# Shaping an antibody against the helical face of a Veg family protein

The surface this antibody covers is mostly one helix, at the N-terminus of a Veg family protein from Bacillota. The helix begins with a cluster of positive charges and continues through a stretch rich in alanine and other nonpolar residues. Beside it lies a patch from near the C-terminus, made of helix, loop and strand.

The target sequence: MRKAKLQLEAVKAALEKMRGEYVVMNINRGRNKFERAEGVLTDLYPSIFTVVSDGKVTSYSYNDILSRNIRFCAKK

The starting binder, an antibody Fv: VH: EVKLQESGPGLVAPSQSLSITCTVSGFSLADSWINWVRQPPGKGLEWLGMIIEEGLAVYNSALKSRLSISKDNSKSQVFLKMNSLQTDDTARYYCARYDSDNDDTYDFYWGQGTSVTVSS VL: DIELTQSPASLAVSLGQRATISCRASKSLLSDNKNYLFWYQQKPGQPPKLLIYLASTRASGVPDRFWGSGSGTDFTLNIHPVEEEDAATYYCQHNLEIELTFGAGTKLEIK

The two are predicted to dock like this:
């Protein structure tokens, strides 16, 4: 589906422009329990991206942004 | 009914900043991607960028150093900010929503636009 | 960036005749057997209105006298017969890539 592919490309393009920046996210961990995650956006891979916080690397799926399981928060 | 309404300052002095608010109704802003497009008088359309999430936006590469697009889903509002205005930033500014109900179209639901003049 | 070059910049056509407007893309807009090229009509004081999507499919409510053709890099909007209400500016637009671009526009006047 072209619309879904374009949406994924838009998410990737936006994240590429944020590489090296501090990001703040709310993550759905199941049963609508959202937990805050934050750190420096470091690497973008074909299906996932990474965030580093306190020396720990965490991977996140682009599809979780499209499904609204990851919601980016505005920077101050 | 899907509705988008732009509200801006009308007249702005050169070197100042522009702030425009797009207020939406008739659809969920949280589930929608909102675009900004401008049109100088008597000239063509220029895409400025798109807001995906409250902290995630994509910008026209030629303008990205001067642009900031944000939204507040709880207020059903999208914001455009542009810094360091010059007279060639004079234009009508539109917010627009993709038609999310049809995978084969990429039409926008357009606001009426708001006119911004950059003049001393 | 994908550049879209429209020609002519303006044209004047008599009522009942054919108007032909061209759009050339700097890169093929064909993907998955679909051409991601769109045509918009804009009258003064109004936002743009979609006429044609995916190069050749008319949007809802658009009369049969509008039709699009072409593939890859070369596209055409045809209006026949031209009517008084068709006086407007016409834009091509692509969304093959996320950074959307519009052609510079073609102004159609009725003689």
């Amino acid at each position: 589906m072209r619309k879904a592919k374009l949406q994924l490309e838009a998410v990737k393009a936006a994240l590429e422009k944020m590489r090296g920046e501090y990001v703040v996210m709310n993550i759905n961990r199941g049963r609508n329990k959202f937990e805050r995650a934050e750190g420096v956006l470091t690497d973008l891979y074909p299906s996932i991206f990474t965030v580093v916080s306190d020396g720990k690397v965490t991977s996140y799926s682009y599809n979780d942004i499209l499904s609204r399981n990851i919601r980016f928060c505005a920077k101050k | 009914e899907v509705k988008l309404q732009e509200s801006g300052p009308g007249l702005v002095a050169p070197s100042q900043s522009l702030s425009i608010t797009c207020t939406v109704s008739g659809f969920s802003l949280a589930d929608s991607w909102i675009n900004w497009v401008r049109q100088p008088p008597g000239k063509g359309l220029e895409w400025l960028g798109m807001i995906i999430e409250e902290g995630l936006a994509v910008y026209n590469s030629a303008l990205k150093s001067r642009l900031s697009i944000s939204k507040d889903n709880s207020k059903s509002q999208v914001f455009l900010k542009m810094n360091s205005l010059q007279t060639d930033d004079t234009a009508r500014y539109y917010c627009a929503r993709y038609d999310s109900d049809n995978d084969d179209t990429y039409d926008f639901y357009w606001g009426q636009g708001t006119s911004v003049t950059v003049s001393s | 960036d994908i550049e879209l070059t429209q020609s002519p910049a303006s044209l004047a056509v008599s009522l009942g005749q054919r108007a032909t407007i061209s759009c050339r893309a700097s890169k093929s807009l064909l993907s998955d057997n679909k051409n991601y090229l769109f045509w918009y009509q804009q009258k003064p004081g109004q936002p743009p209105k979609l006429l044609i999507y995916l190069a050749s499919t008319r949007a809802s409510g658009v009369p049969d006298r509008f039709w699009g053709s072409g593939s890859g890099t070369d596209f055409t909007l045809n209006i026949h017969p031209v009517e008084e209400e068709d006086a407007a500016t016409y834009y091509c637009q692509h969304n093959l890539e996320i950074e959307l671009t519009f052609g510079a526009g073609t102004k159609l006047e009725i003689k």

Binder residues are marked VH or VL, and all others belong to the target. Numbering runs sequentially along each chain and follows no antibody scheme. All structures and effects described here come from computation, not from experiment.

At the start, CDR-H2 lies across target A10, V11, A14 and F72, while VH D31 and VH E53 form salt bridges with R68. VH W33 rests against Q7 and A10, and VL Y36 against R2. Each design is made from the best one so far, called the parent, and compared with it.

## CDR-H2 and the side of the helix

What does VH E53Y do in CDR-H2? The design ranks better and becomes the parent. The glutamate's salt bridge with target R68 gives way to a ring lying against both I65 and R68. Elsewhere, VH K64 gains contact with K17, including a backbone hydrogen bond, and VH W33 loses A10. Arginine offers a flat end and a hydrocarbon stem as well as a charge, so an aromatic ring may suit it, especially with an isoleucine next door.

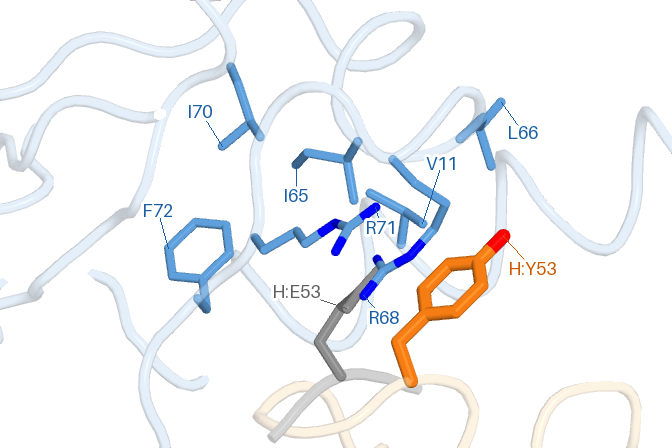
VH E53Y, with the old side chain in gray, the new one in orange, and target residues including V11, I65 and R68 in blue. Each close-up shows one of several predicted models, with close polar atoms joined by dashes; the text follows the consensus of the predictions, so the two can differ.

How does VH A57E + VH V58I + VH D101A fare? It ranks about the same, so the parent stays. VH I58 covers target A10, A13 and A14 just as valine does, and VH E57 only grazes A14 and K75. In CDR-H3, the alanine gives up a salt bridge with K3. New contacts with R2, A10 and A74 come alongside losses at K17, so the effects may cancel.

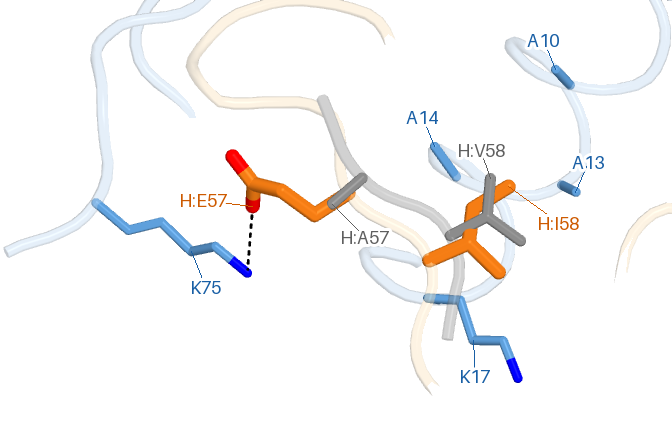
VH V58I and VH A57E beside target A10, A13, A14, K17 and K75.

What about VH A57T + VH Y59N + VL I98S? Predicted binding is essentially unchanged, and the changes are dropped. VH T57 gains hydrogen bonds to target K17, but VH N59 hardly reaches that lysine, where tyrosine lies against it. In CDR-L3, the small serine keeps E9 and loses the isoleucine's contacts with L6 and A10. New polar contacts, including salt bridges from VH D31 and VH E54 to R68, perhaps offset the lost nonpolar ones.

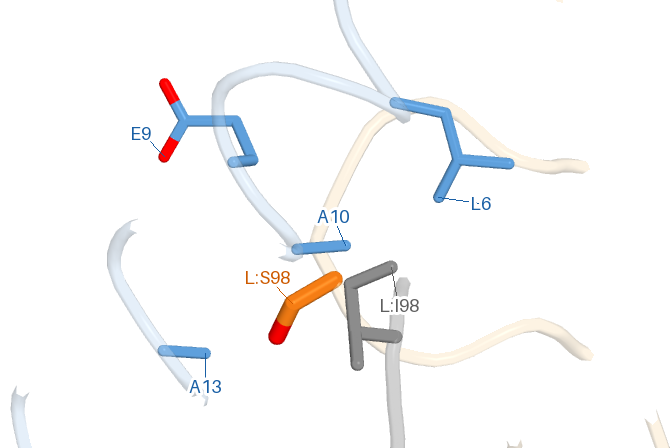
VL I98S with target L6, E9, A10 and A13.

What happens with VH G55I, in CDR-H2? This design ranks far better and is the new parent. Glycine, having no side chain, only brushes target F72 and A74, whereas isoleucine settles against F72 and C73. Its neighbor VH E54 gains a salt bridge with R68, although some contact with K17 and R2 is lost. The likely reason for the gain is that a nonpolar side chain now covers hydrophobic surface that glycine leaves open.

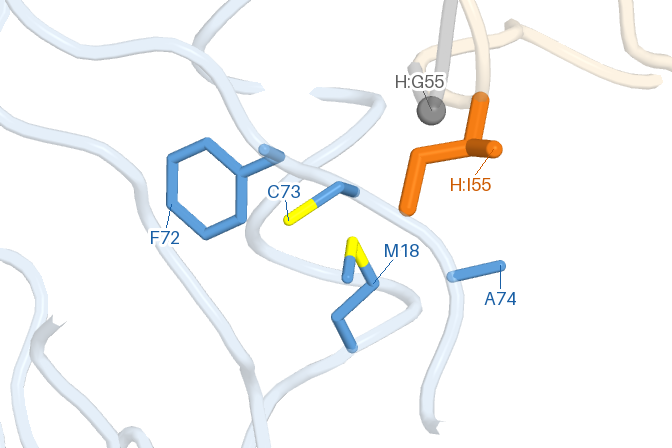
VH G55I near target M18, F72, C73 and A74.

## CDR-H3, the R68 patch and the start of the helix

Does VH T105I make a difference in CDR-H3? By the model, the design is about as likely to bind as the parent, which stays. Neither threonine nor isoleucine holds a steady contact with the target, so the added hydrophobicity seems to have nothing to cover. A backbone hydrogen bond appears between VL N95 and target R2, without evident benefit.

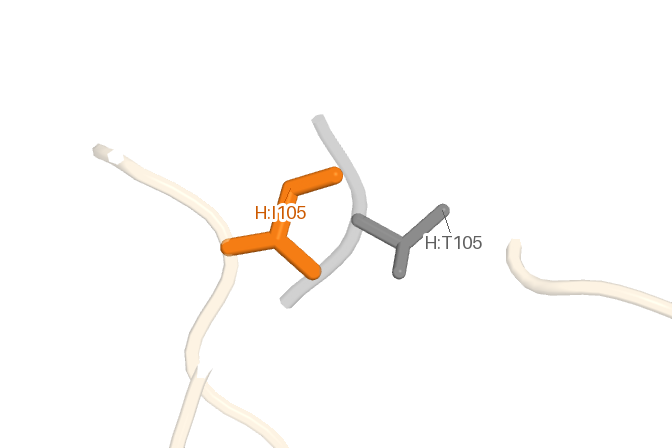
VH T105I, with no target residue close enough to draw.

And VH N102G, in the same loop? It also ranks level with the parent and is not kept. The position has no lasting contact before or after, and the rest of the interface is unchanged, which suggests that the asparagine contributes little.

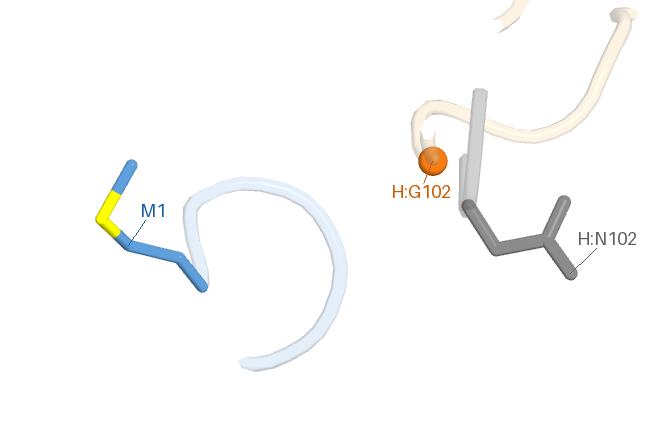
VH N102G with target M1.

What follows from VH Y53F, back in CDR-H2? Expected affinity stays about the same, and the parent keeps its tyrosine. Phenylalanine holds the same contacts with target V11, I65 and R68 and adds L66, while VH L56 reaches M18. The two rings differ only by a hydroxyl, so the ring itself is probably what counts here.

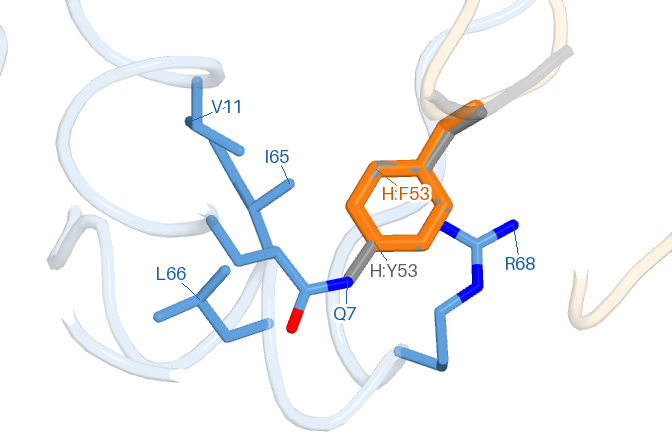
VH Y53F among target Q7, V11, I65, L66 and R68.

How does VH D103T + VH F108G + VL S31D compare? The combination is predicted to bind more tightly, and all three changes carry forward. In CDR-L1, serine only skims target R2, but aspartate forms salt bridges with R2 and K5. Neither CDR-H3 position has a steady target contact before or after, and VH V58 loses A13. A negative charge facing the basic start of the helix is the most plausible explanation, though no design tests it alone.

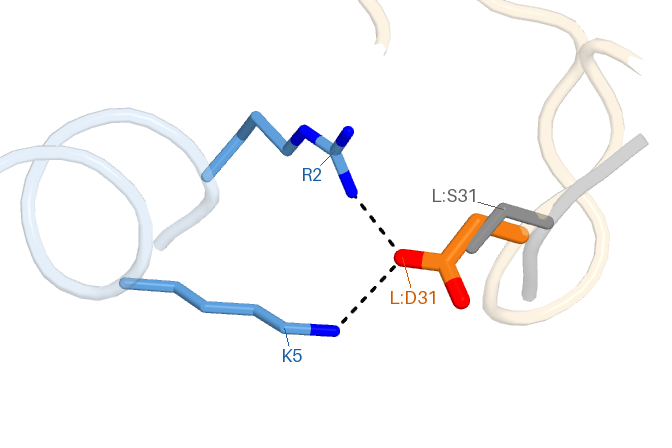
VL S31D beside target R2 and K5.

## Along the helix, from R2 to A14

What comes of VH L56Y + VH D104W + VL N95T? The design ranks far worse and is discarded. VH L56 touches target A14 and F72, and tyrosine extends this to V11 and I65. Meanwhile VH Y53 loses I65 and VH I55 trades C73 for M18, as if the larger ring displaces its neighbors. VH W104 gains contact with K3, VH D31 loses its backbone hydrogen bond to that lysine, and VL 95 stays at the margin. The blame cannot be assigned to any one change.

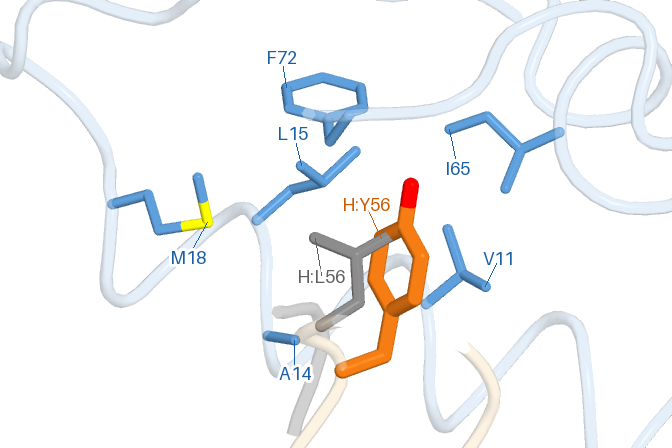
VH L56Y with target residues including V11, A14, I65 and F72.

What does VH W33F do in CDR-H1? It is expected to reduce affinity, so tryptophan stays. In the parent, the double ring spans target K3, L6 and Q7, while phenylalanine holds only Q7. The backbone hydrogen bond between VH D31 and K3 also goes. A single ring appears too small to bridge these neighboring turns of the helix.

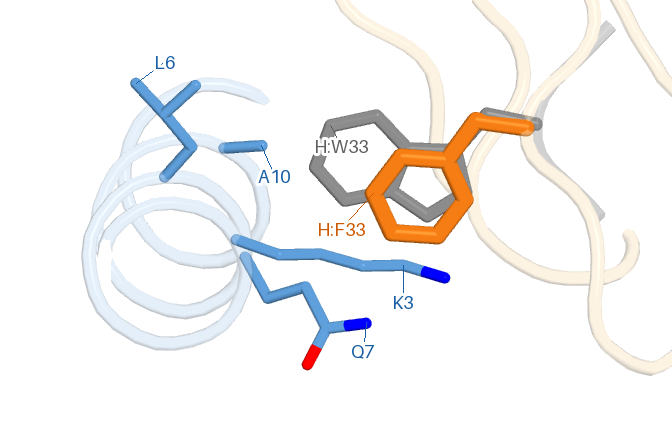
VH W33F against target K3, L6, Q7 and A10.

How about VL Y36N, in CDR-L1? The model makes this design less likely to bind, and it is set aside. Tyrosine lies against target R2, which the shorter asparagine scarcely reaches, and VH D31 again loses its bond to K3. As at R68, a broad aromatic face seems a good partner for an arginine.

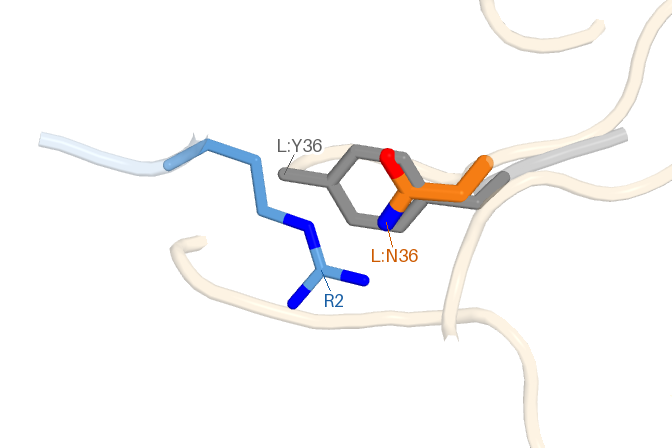
VL Y36N next to target R2.

Where does VH W33S + VH I52F + VH A57Y land? It ranks far worse, and the parent stands. In the parent, VH W33 covers target K3, L6 and Q7, VH I52 meets A10, and VH A57 grazes A14. The new design cannot be placed reliably on the target, so there are no contacts to compare. Losing the tryptophan probably hurts, given VH W33F, but the two added rings in CDR-H2 may contribute too.

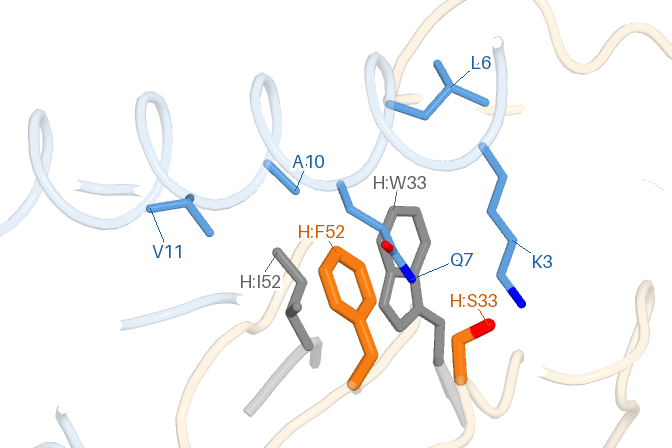
VH W33S and VH I52F with target K3, L6, Q7, A10 and V11.

## The patch around F72

What is the effect of VH I55M? The two designs rank about equally, and isoleucine is retained. Methionine keeps the contacts with target F72 and C73 and also reaches A74. This site apparently accepts either a branched or a flexible nonpolar side chain, provided the patch is covered.

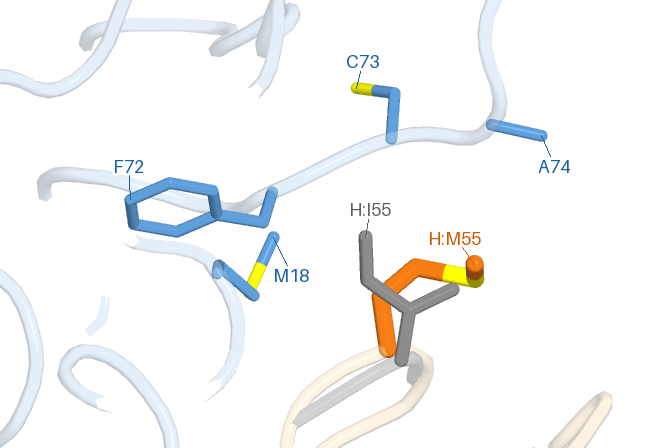
VH I55M near target M18, F72, C73 and A74.

And VH L56F, one position along? It is predicted to bind more weakly, so leucine stays. The ring adds target V11, L15 and I65 to the leucine's A14 and F72, but the surrounding contacts shift. Despite some gains nearby, VH I52 loses A10, VH I55 loses C73, and VH D31 loses its bond to K3. Both designs with a ring at VH 56 give up C73, which suggests that extra bulk here disturbs the fit of the loop.

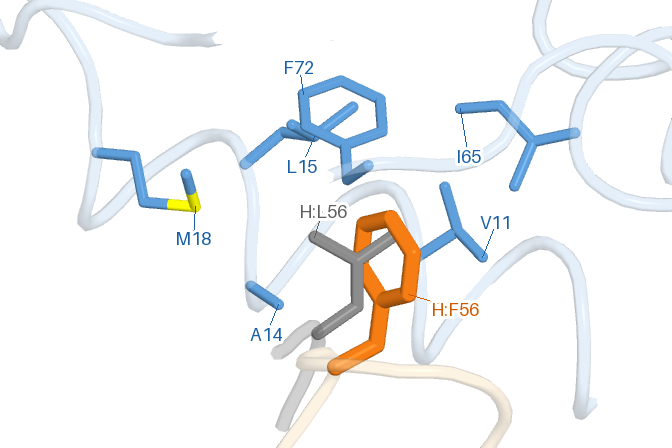
VH L56F among target V11, A14, L15, M18, I65 and F72.

## The loops around R2, K3 and L6

What does VL N95E bring to CDR-L3? The design ranks worse and is not kept. Like asparagine, glutamate only brushes target R2 and L6, and it forms no salt bridge, so its own contacts do not explain the result. The cost may be indirect: VH W33 loses K3 and L6, and VH D31 loses K3, even as VH V58 and VH Y98 gain contacts on the helix.

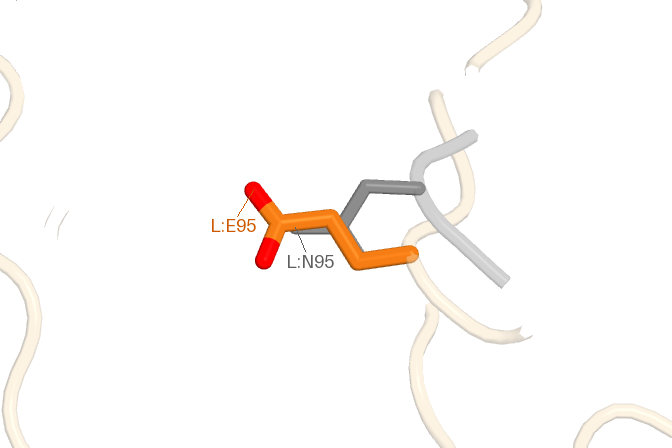
VL N95E, with no target residue near enough to be shown.

How does VH W33H + VH Y59R turn out? By the model it is far less likely to bind, and both changes are dropped. Histidine keeps just a glancing contact with target Q7 in place of the tryptophan's span from K3 to Q7. VH R59 still lies against K17, but brings like charges together, and the framework residues VH K64 and VH L67 lose their backbone hydrogen bonds to that lysine. Either change could be costly, and the first fits the other replacements of VH W33.

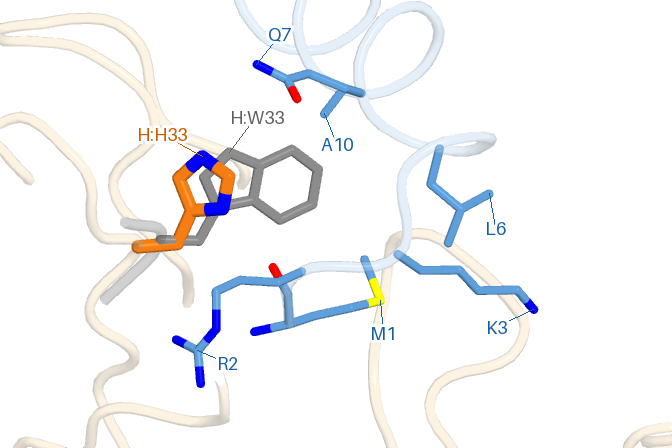
VH W33H with target residues including K3, L6, Q7 and A10.

What about VH Y98L + VL E97T? The pair is expected to enhance affinity, and this design becomes the parent. VH 98, in CDR-H3, has no steady target contact as either residue. In CDR-L3, threonine lightly touches target R2 as well as the L6 that glutamate skims. Nearby, VL N95 gains a backbone hydrogen bond to R2, and VL L96 closes against the same arginine. CDR-L3 may be better seated, but neither change can be credited alone.

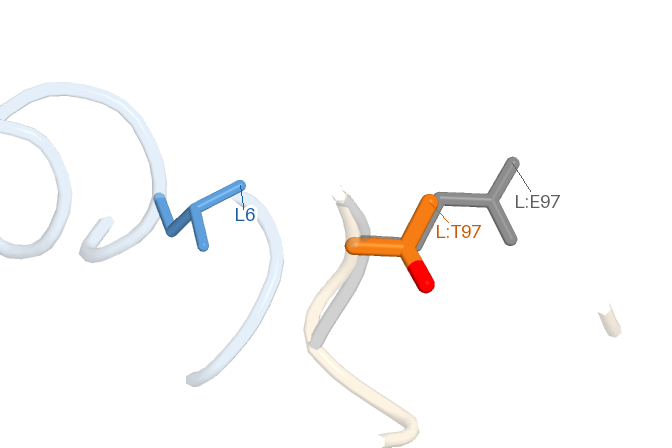
VL E97T beside target L6.

Does VH D31V matter in CDR-H1? Predicted affinity is about the same, so the parent remains. Valine keeps the backbone hydrogen bond to target K3 seen with aspartate. A bond made through the main chain need not depend on the side chain, which probably explains the tolerance.

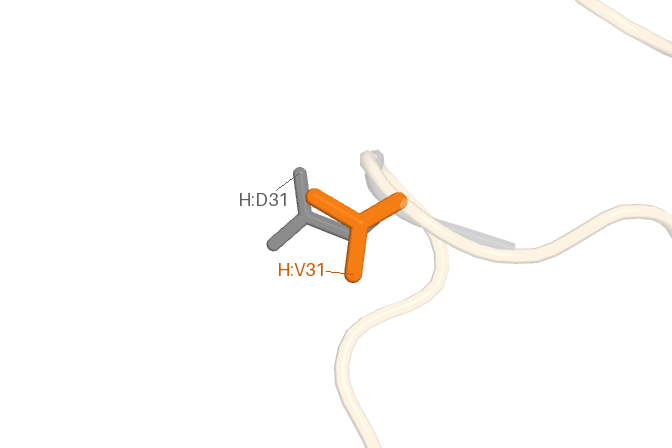
VH D31V, with no target residue in drawing range.

## The whole interface

The best design carries VH E53Y + VH G55I + VH Y98L + VH D103T + VH F108G + VL S31D + VL E97T. It ranks far better than the start, and its interface is predicted with confidence.

Its sequence: VH: EVKLQESGPGLVAPSQSLSITCTVSGFSLADSWINWVRQPPGKGLEWLGMIIYEILAVYNSALKSRLSISKDNSKSQVFLKMNSLQTDDTARYYCARLDSDNTDTYDGYWGQGTSVTVSS VL: DIELTQSPASLAVSLGQRATISCRASKSLLDDNKNYLFWYQQKPGQPPKLLIYLASTRASGVPDRFWGSGSGTDFTLNIHPVEEEDAATYYCQHNLTIELTFGAGTKLEIK

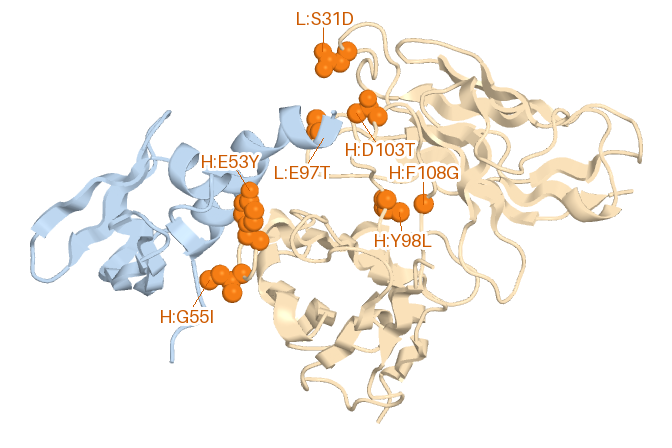
The final complex, with the target in pale blue, the binder in pale orange and the side chains that differ from the start as orange spheres.

What does this target want from a binder? The predictions favor a fitted hydrophobic surface on CDR-H2: an aromatic ring at VH 53 against target V11, I65 and R68, isoleucine or methionine at VH 55 over F72 and C73, and leucine at VH 56 against A14 and F72. Beside them, VH E54 supplies a salt bridge to R68.

Along the helix, they favor tryptophan at VH 33 and tyrosine at VL 36. Acidic side chains that reach the basic end also appear useful, with VL D31 pairing with R2 and VL D32 with K5 in the final model, although the evidence for VL D31 comes from a combined change. CDR-L3 adds backbone hydrogen bonds to R2, and VH Y59 and the nearby framework hold K17.

The predictions argue against shrinking VH W33 or VL Y36, putting a ring at VH 56, or placing glutamate at VL 95. Single changes at VH 31, VH 102 and VH 105 make little difference. Added bulk is favored where it covers open nonpolar surface and leaves the neighboring CDR-H2 residues in place.